# Editing a nanobody against a Prosthecobacter transposase-like protein

The target is a transposase-like protein from Prosthecobacter, possibly a single domain of it.

Target sequence: MPPPPRYSPAEKATLIAAARAQIRQGISRKEVAHRLGVNLASLSGWLRESTLNMLYPPAPPTMPRNRSA

Starting nanobody, numbered sequentially along the chain: DVQLVESGGGLVQPGGSLRLSCAASGRLSDLVLVGWFRQAPGKAREFVVAILGDVTIKDAVSLEGRFTISRDNAKNTVYLQINSLRPEDTAVYYCASAKRYRGLNAGPESIYDYWGQGTLVTVSS

Co-folded model of the target and the binder:
């Protein structure tokens, strides 16, 4: 049923931003995933990857990612 | 159940601005998705803009940057600021919401569970 990658980079960025705002307000990751209609494991991985990229920005654009979504 | 009441519509001149309000019964913070739709006379209702949590989701109508959505959970209200109004913005504007987002697209009306009755915006020609 779903198309091949479920989320474009822009959609994923939107979901990550919406998730962080709700987590900052004290809503659990499980409830946030439910509200956003995303898999909790995927959301958790996206949040971890996003934090690592802020702390350790990736090299110029050819660097491979360490995991697929 | 959630009730939504729009307000702030009226008659404005081209180039003017309006701020529409959508007041929610219960807790607005439980409504992860809130969107604005509009229906011009004789036309199908169309998506304008939505807010997912605190993040804006735009589409063709709102990509011009004339429409700004904001959420104030403390006041249980969502706002739509419409700037640089044009005659083609004349429509009934509807607030719609959902407690859960399906994770792909904010534009389809079917993903919204709660709808207001609308507020009329008329832009003089």

All structures and outcomes described here are computed predictions, not measurements.

## Step 1. L52->A/Y101->F

When L52->A/Y101->F is introduced into the starting design, predicted binding declines. Originally, L52 in CDR2 rests against target A18 and L36. Y101 in CDR3 contacts target L15 and L36, and its backbone hydrogen-bonds to that of target R35 and G37. The variant cannot be placed reliably, and either the shortened leucine or the missing hydroxyl could be responsible.

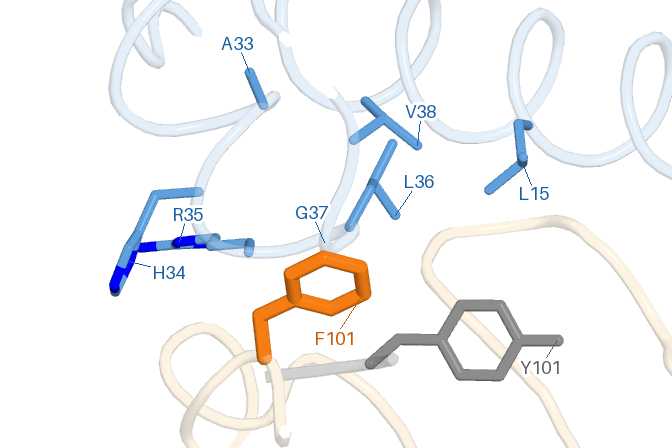
Y101->F overlaid on the earlier pose near target L15, R35, L36 and G37, with the old side chain gray, the new one orange and target residues blue. Here and below, any dashes link polar atoms that lie close in one sampled model; some don't hold up in repeat predictions, and the text doesn't count them.

## Step 2. I57->G

I57->G likely disfavors complex formation. The CDR2 isoleucine lies against target T14, and with glycine the binding mode becomes uncertain. Removing the side chain may both sacrifice that contact and loosen the loop.

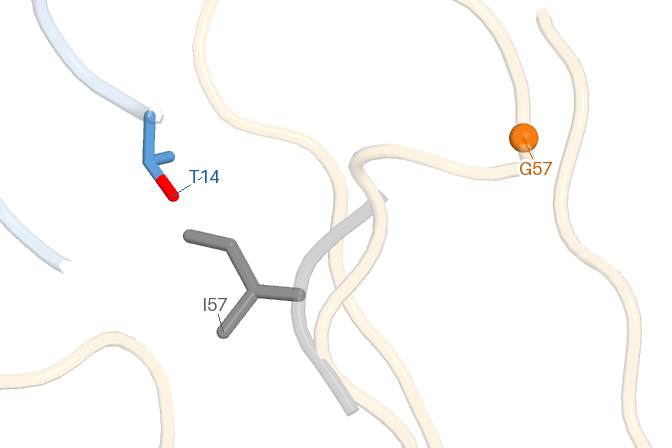
I57->G overlaid on the earlier pose beside target T14.

## Step 3. K99->E

With K99->E in place, predicted binding falls. K99 in CDR3 only grazes target R35, and the variant has no dependable pose. Glutamate might seem a natural partner for arginine, so the contacts do not explain this loss.

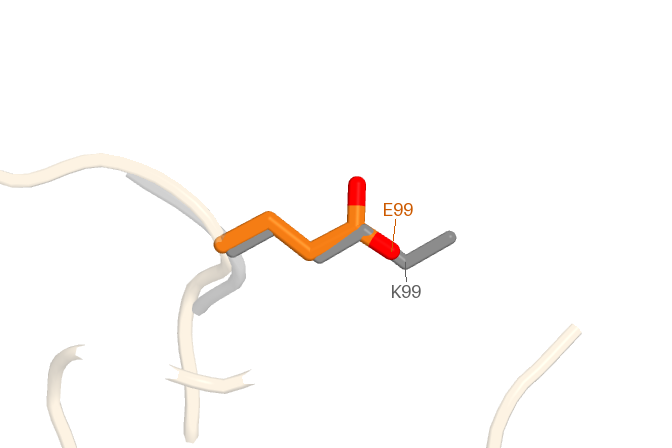
K99->E, with no target residue close enough to draw.

## Step 4. G53->Y

The G53->Y variant is predicted to bind the target better. Glycine at this CDR2 position makes no lasting contact, whereas tyrosine lies against target A21 and Q22, and the neighboring binder residue D54 gives up its hold on A21. The broad ring probably covers helix surface that glycine leaves bare. This variant becomes the best design so far.

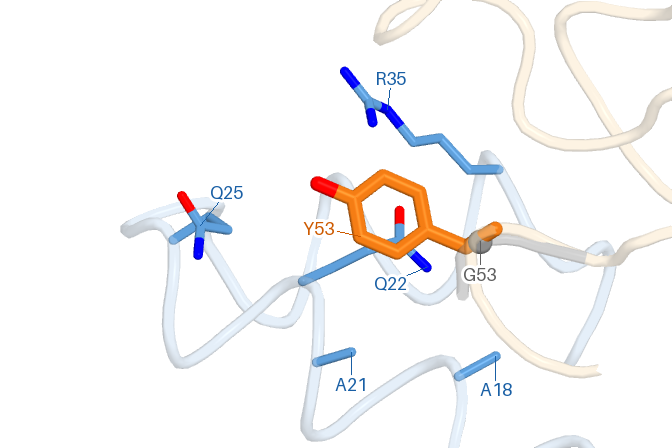
G53->Y with target A18, A21, Q22, Q25 and R35.

## Step 5. S29->K/D30->N

When S29->K/D30->N is introduced into the best design so far, predicted binding declines sharply. In CDR1, S29 brushes target R35 and D30 forms a salt bridge with it. No reliable pose emerges for the variant. Together the edits remove a negative charge and add a positive one near arginine, a plausible cause, though their effects cannot be separated.

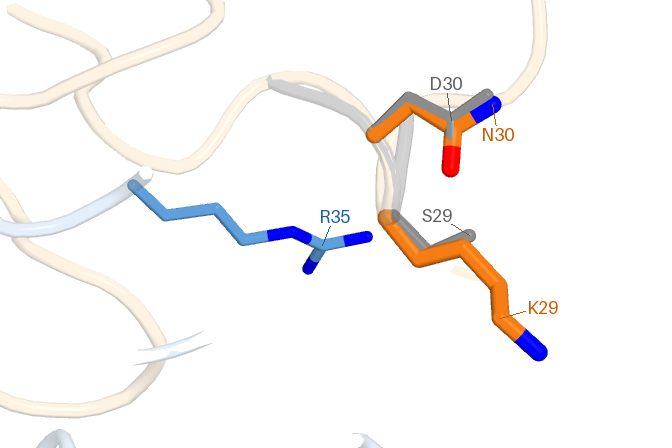
S29->K/D30->N overlaid on the earlier pose beside target R35.

## Step 6. Y101->H

Y101->H is expected to strongly disfavor complex formation. The tyrosine's contacts with target L15 and L36 and its backbone hydrogen bonds give way to an uncertain pose. Histidine is smaller and more polar, and probably makes a poorer partner for the leucines.

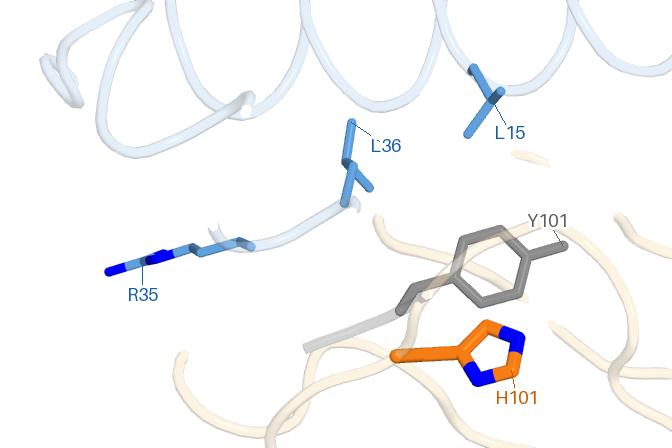
Y101->H with target L15, R35 and L36.

## Step 7. D30->Y

With D30->Y in place, predicted binding falls steeply, and the nanobody has no well-defined position on the target. Tyrosine is bulky and neutral, so it cannot reproduce the salt bridge to target R35. This single edit supports the inference from step 5 that the acidic side chain matters.

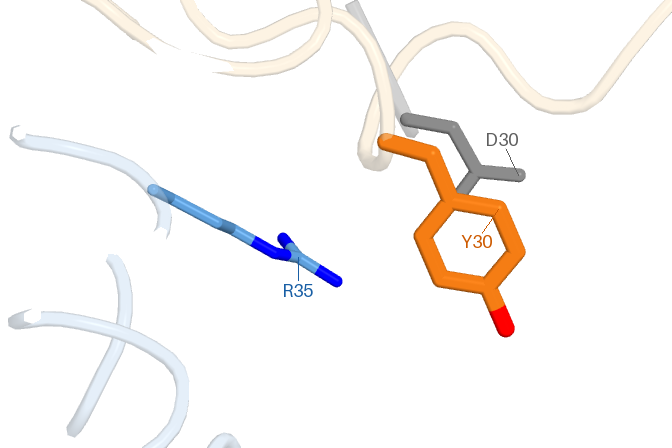
D30->Y with target R35.

## Step 8. Y53->H

The Y53->H variant probably binds the target much worse. Tyrosine covers target A21 and Q22, while the histidine variant cannot be positioned with confidence. A smaller, more polar ring may be an inadequate substitute on this helix.

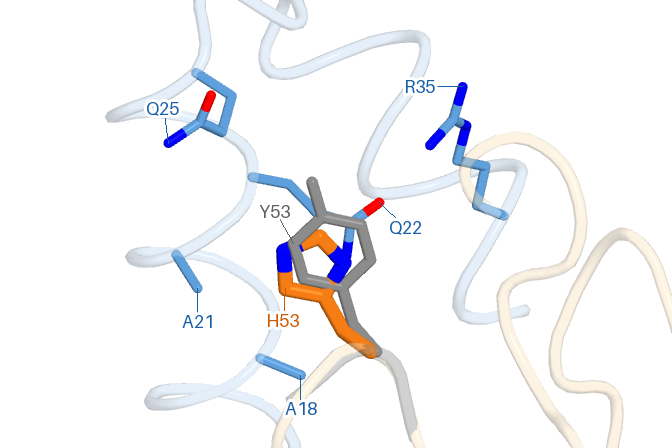
Y53->H overlaid on the earlier pose near target A18, A21, Q22 and Q25.

## Step 9. Y101->E

When Y101->E is introduced into the best design so far, modelled binding drops sharply, leaving no trustworthy pose. The edit puts a charged group where a ring lay against target L15 and L36. Shielding a carboxylate from water is costly, and leucines offer nothing to compensate.

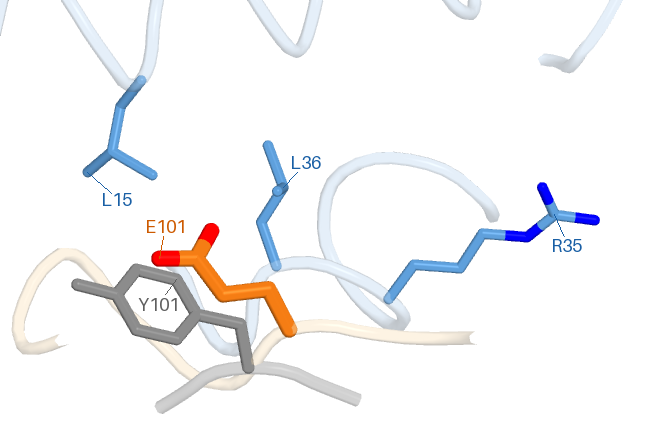
Y101->E with target L15, R35 and L36.

## Step 10. L52->K/D54->N

L52->K/D54->N likely disfavors complex formation by a wide margin. In CDR2, L52 sits against target A18 and L36, while D54 only skims target A17, A18, A21 and R24. The variant's placement is unresolved. Lysine seems ill suited to the leucine's nonpolar surroundings, but losing the aspartate's charge may also contribute.

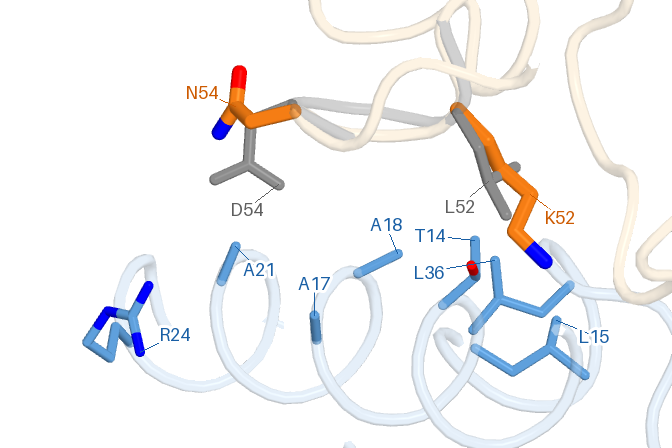
L52->K/D54->N overlaid on the earlier pose near target A18, A21, R24 and L36.

## Step 11. R100->T/I111->K

With R100->T/I111->K in place, predicted binding rises. Both positions lie in CDR3. R100 contacts target H34 and R35 and hydrogen-bonds to the H34 backbone; threonine keeps the contacts without the bond. Neither isoleucine nor lysine at 111 steadily engages the target.

Removing a positive charge beside target R35 may help, but an indirect effect of binder K111 is also possible. Both edits are carried forward.

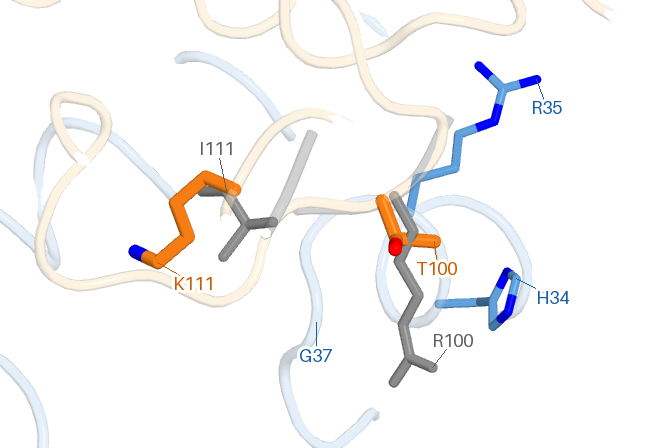
R100->T/I111->K with target H34, R35 and G37.

## Step 12. Y101->W/L104->V

The Y101->W/L104->V variant probably binds the target worse. Tryptophan retains the contact with target L36 and the backbone bond to R35, but loses L15 and the bond to G37. Further along CDR3, valine at 104 touches target E11, whereas leucine touched Y7. The larger ring may fit the leucine patch poorly, although neither edit is isolated.

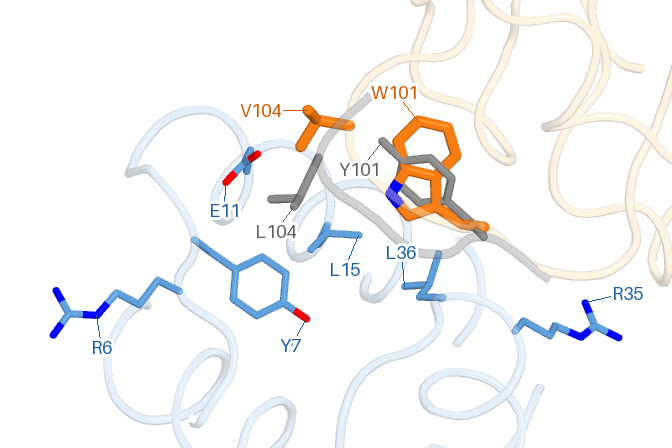
Y101->W/L104->V with target Y7, E11, L15, R35 and L36.

## Step 13. Y53->H

When Y53->H is introduced again, now alongside R100->T/I111->K, predicted binding declines sharply. Histidine keeps the contacts with target A21 and Q22 and adds a hydrogen bond to Q25, while binder I57 gains contact with target T14. However, binder D30 loses its salt bridge to target R35, and binder T100 leaves target H34 and R35. The local gains appear to be outweighed by a weaker grip around R35.

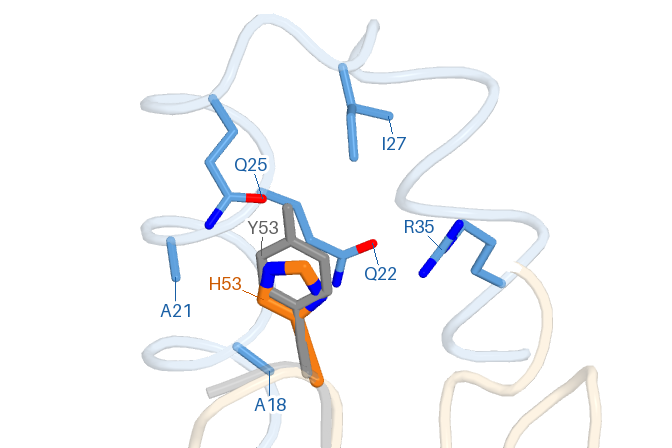
Y53->H with target A21, Q22, Q25 and R35.

## Step 14. Y53->D

Y53->D is expected to disfavor complex formation heavily, and no convincing pose is found. Short, charged aspartate probably cannot cover target A21 and Q22 as tyrosine does. Together with the glycine and histidine results, this suggests that the site prefers a large, mostly nonpolar ring.

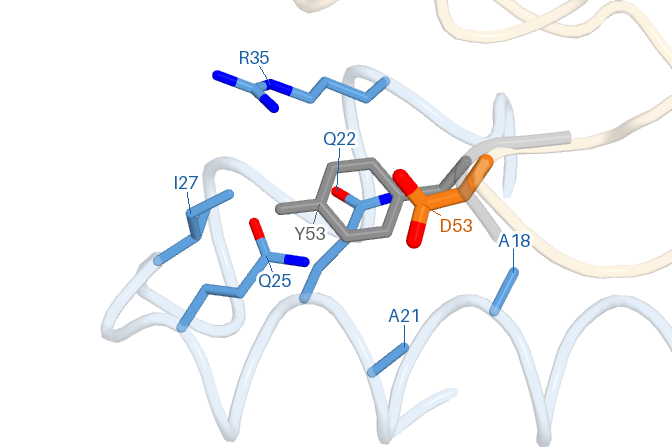
Y53->D with target A18, A21, Q22 and Q25.

## Step 15. L104->P/A106->T

With L104->P/A106->T in place, predicted binding stays about level. Proline keeps leucine's contact with target Y7 and also reaches E11, while CDR3 position 106 makes no steady contact before or after. Binder Y101 loses its backbone bond to target G37. Gain and loss may roughly cancel, and the edits are not kept.

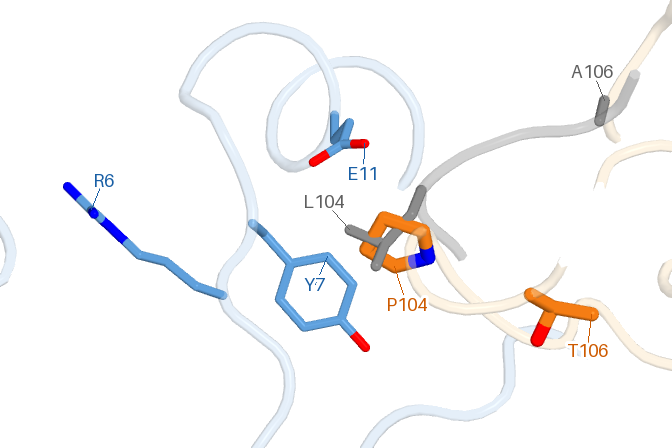
L104->P/A106->T with target R6, Y7 and E11.

## Step 16. V32->E/G103->A

The V32->E/G103->A variant is predicted to bind far worse, and its pose is uncertain. V32 in CDR1 rests against target R35, whereas G103 in CDR3 has no stable contact. Glutamate may disturb the fit against the arginine despite their opposite charges, or alanine may restrict a backbone shape that glycine allows.

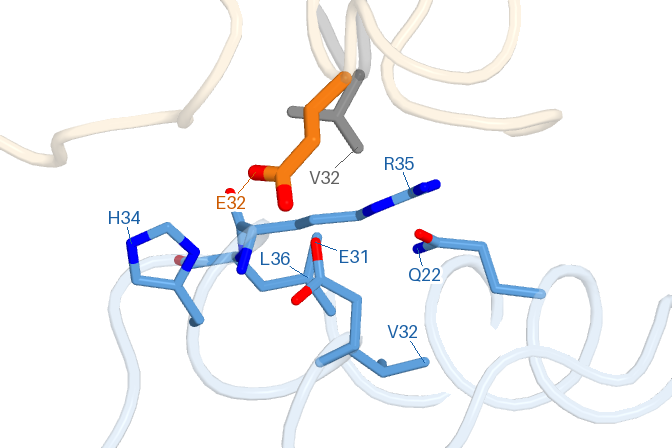
V32->E overlaid on the earlier pose near target Q22, H34, R35 and L36.

## Step 17. K99->Q

When K99->Q is introduced into the best design so far, predicted binding declines steeply. Glutamine, like lysine, makes only glancing contact with target R35, so the interface offers no explanation. Since glutamate also fares poorly here, the lysine may help support the nanobody's own loop structure.

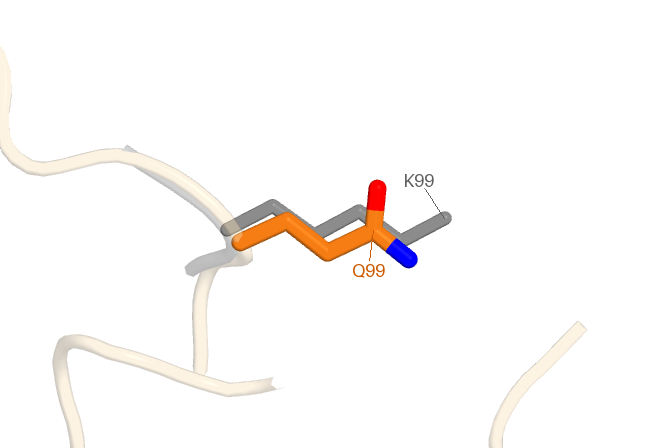
K99->Q, with no target residue near enough to draw.

## Step 18. L104->E

L104->E likely favors complex formation. In place of leucine's contact with target Y7, glutamate hydrogen-bonds to target S8, rests against target E11 and forms a backbone hydrogen bond with it. Binder Y101 also gains a hydrogen bond to E11, while losing its backbone bond to target G37. The new polar contacts appear to outweigh that loss and the repulsion between the two nearby glutamates. The edit is kept.

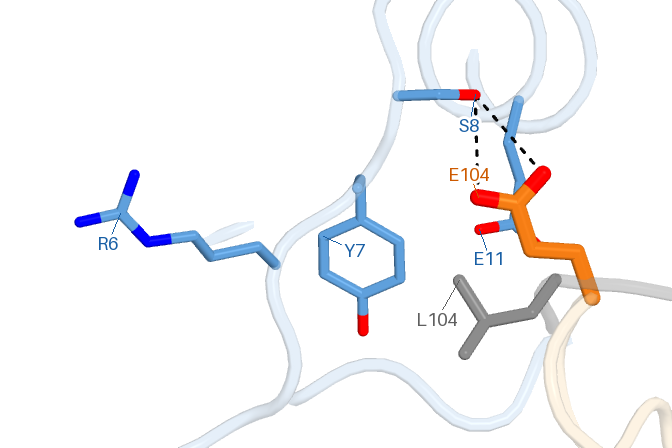
L104->E with target R6, Y7, S8 and E11.

## The resulting design

The best design overall carries G53->Y/R100->T/L104->E/I111->K. It is predicted to bind far better than the starting nanobody, although confidence in its modelled interface is only moderate.

Final sequence: DVQLVESGGGLVQPGGSLRLSCAASGRLSDLVLVGWFRQAPGKAREFVVAILYDVTIKDAVSLEGRFTISRDNAKNTVYLQINSLRPEDTAVYYCASAKTYRGENAGPESKYDYWGQGTLVTVSS

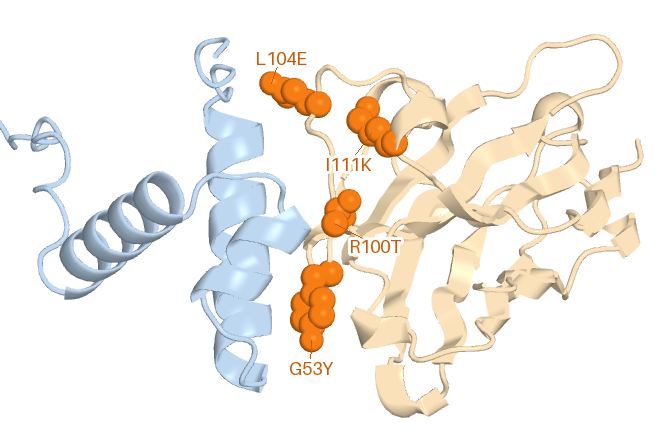
The final complex, with the target pale blue, the binder pale orange and side chains that differ from the start shown as orange spheres.

## What this target wants from a binder

The predictions favor a binder that surrounds target R35. Binder D30 supplies a salt bridge, V32 and T100 lie against the arginine, and S29 and Y101 add backbone hydrogen bonds. An acidic side chain at 30 appears important, but acids introduced nearby at 32 or 99 occur only in poorer variants.

The surface formed by target T14, L15, A17, A18, A21, Q22 and L36 favors largely nonpolar partners: leucine at binder position 52, valine at 55, and tyrosine at 53 and 101. Neither tyrosine is successfully replaced, and histidine or an acid at either position brings a large predicted loss.

Near target S8 and E11, the predictions favor hydrogen-bonding groups, supplied by binder E104 and Y101, even with like charges close together. They also argue against stripping the side chain from binder I57 or replacing K99, whose value is greater than its slight contact suggests.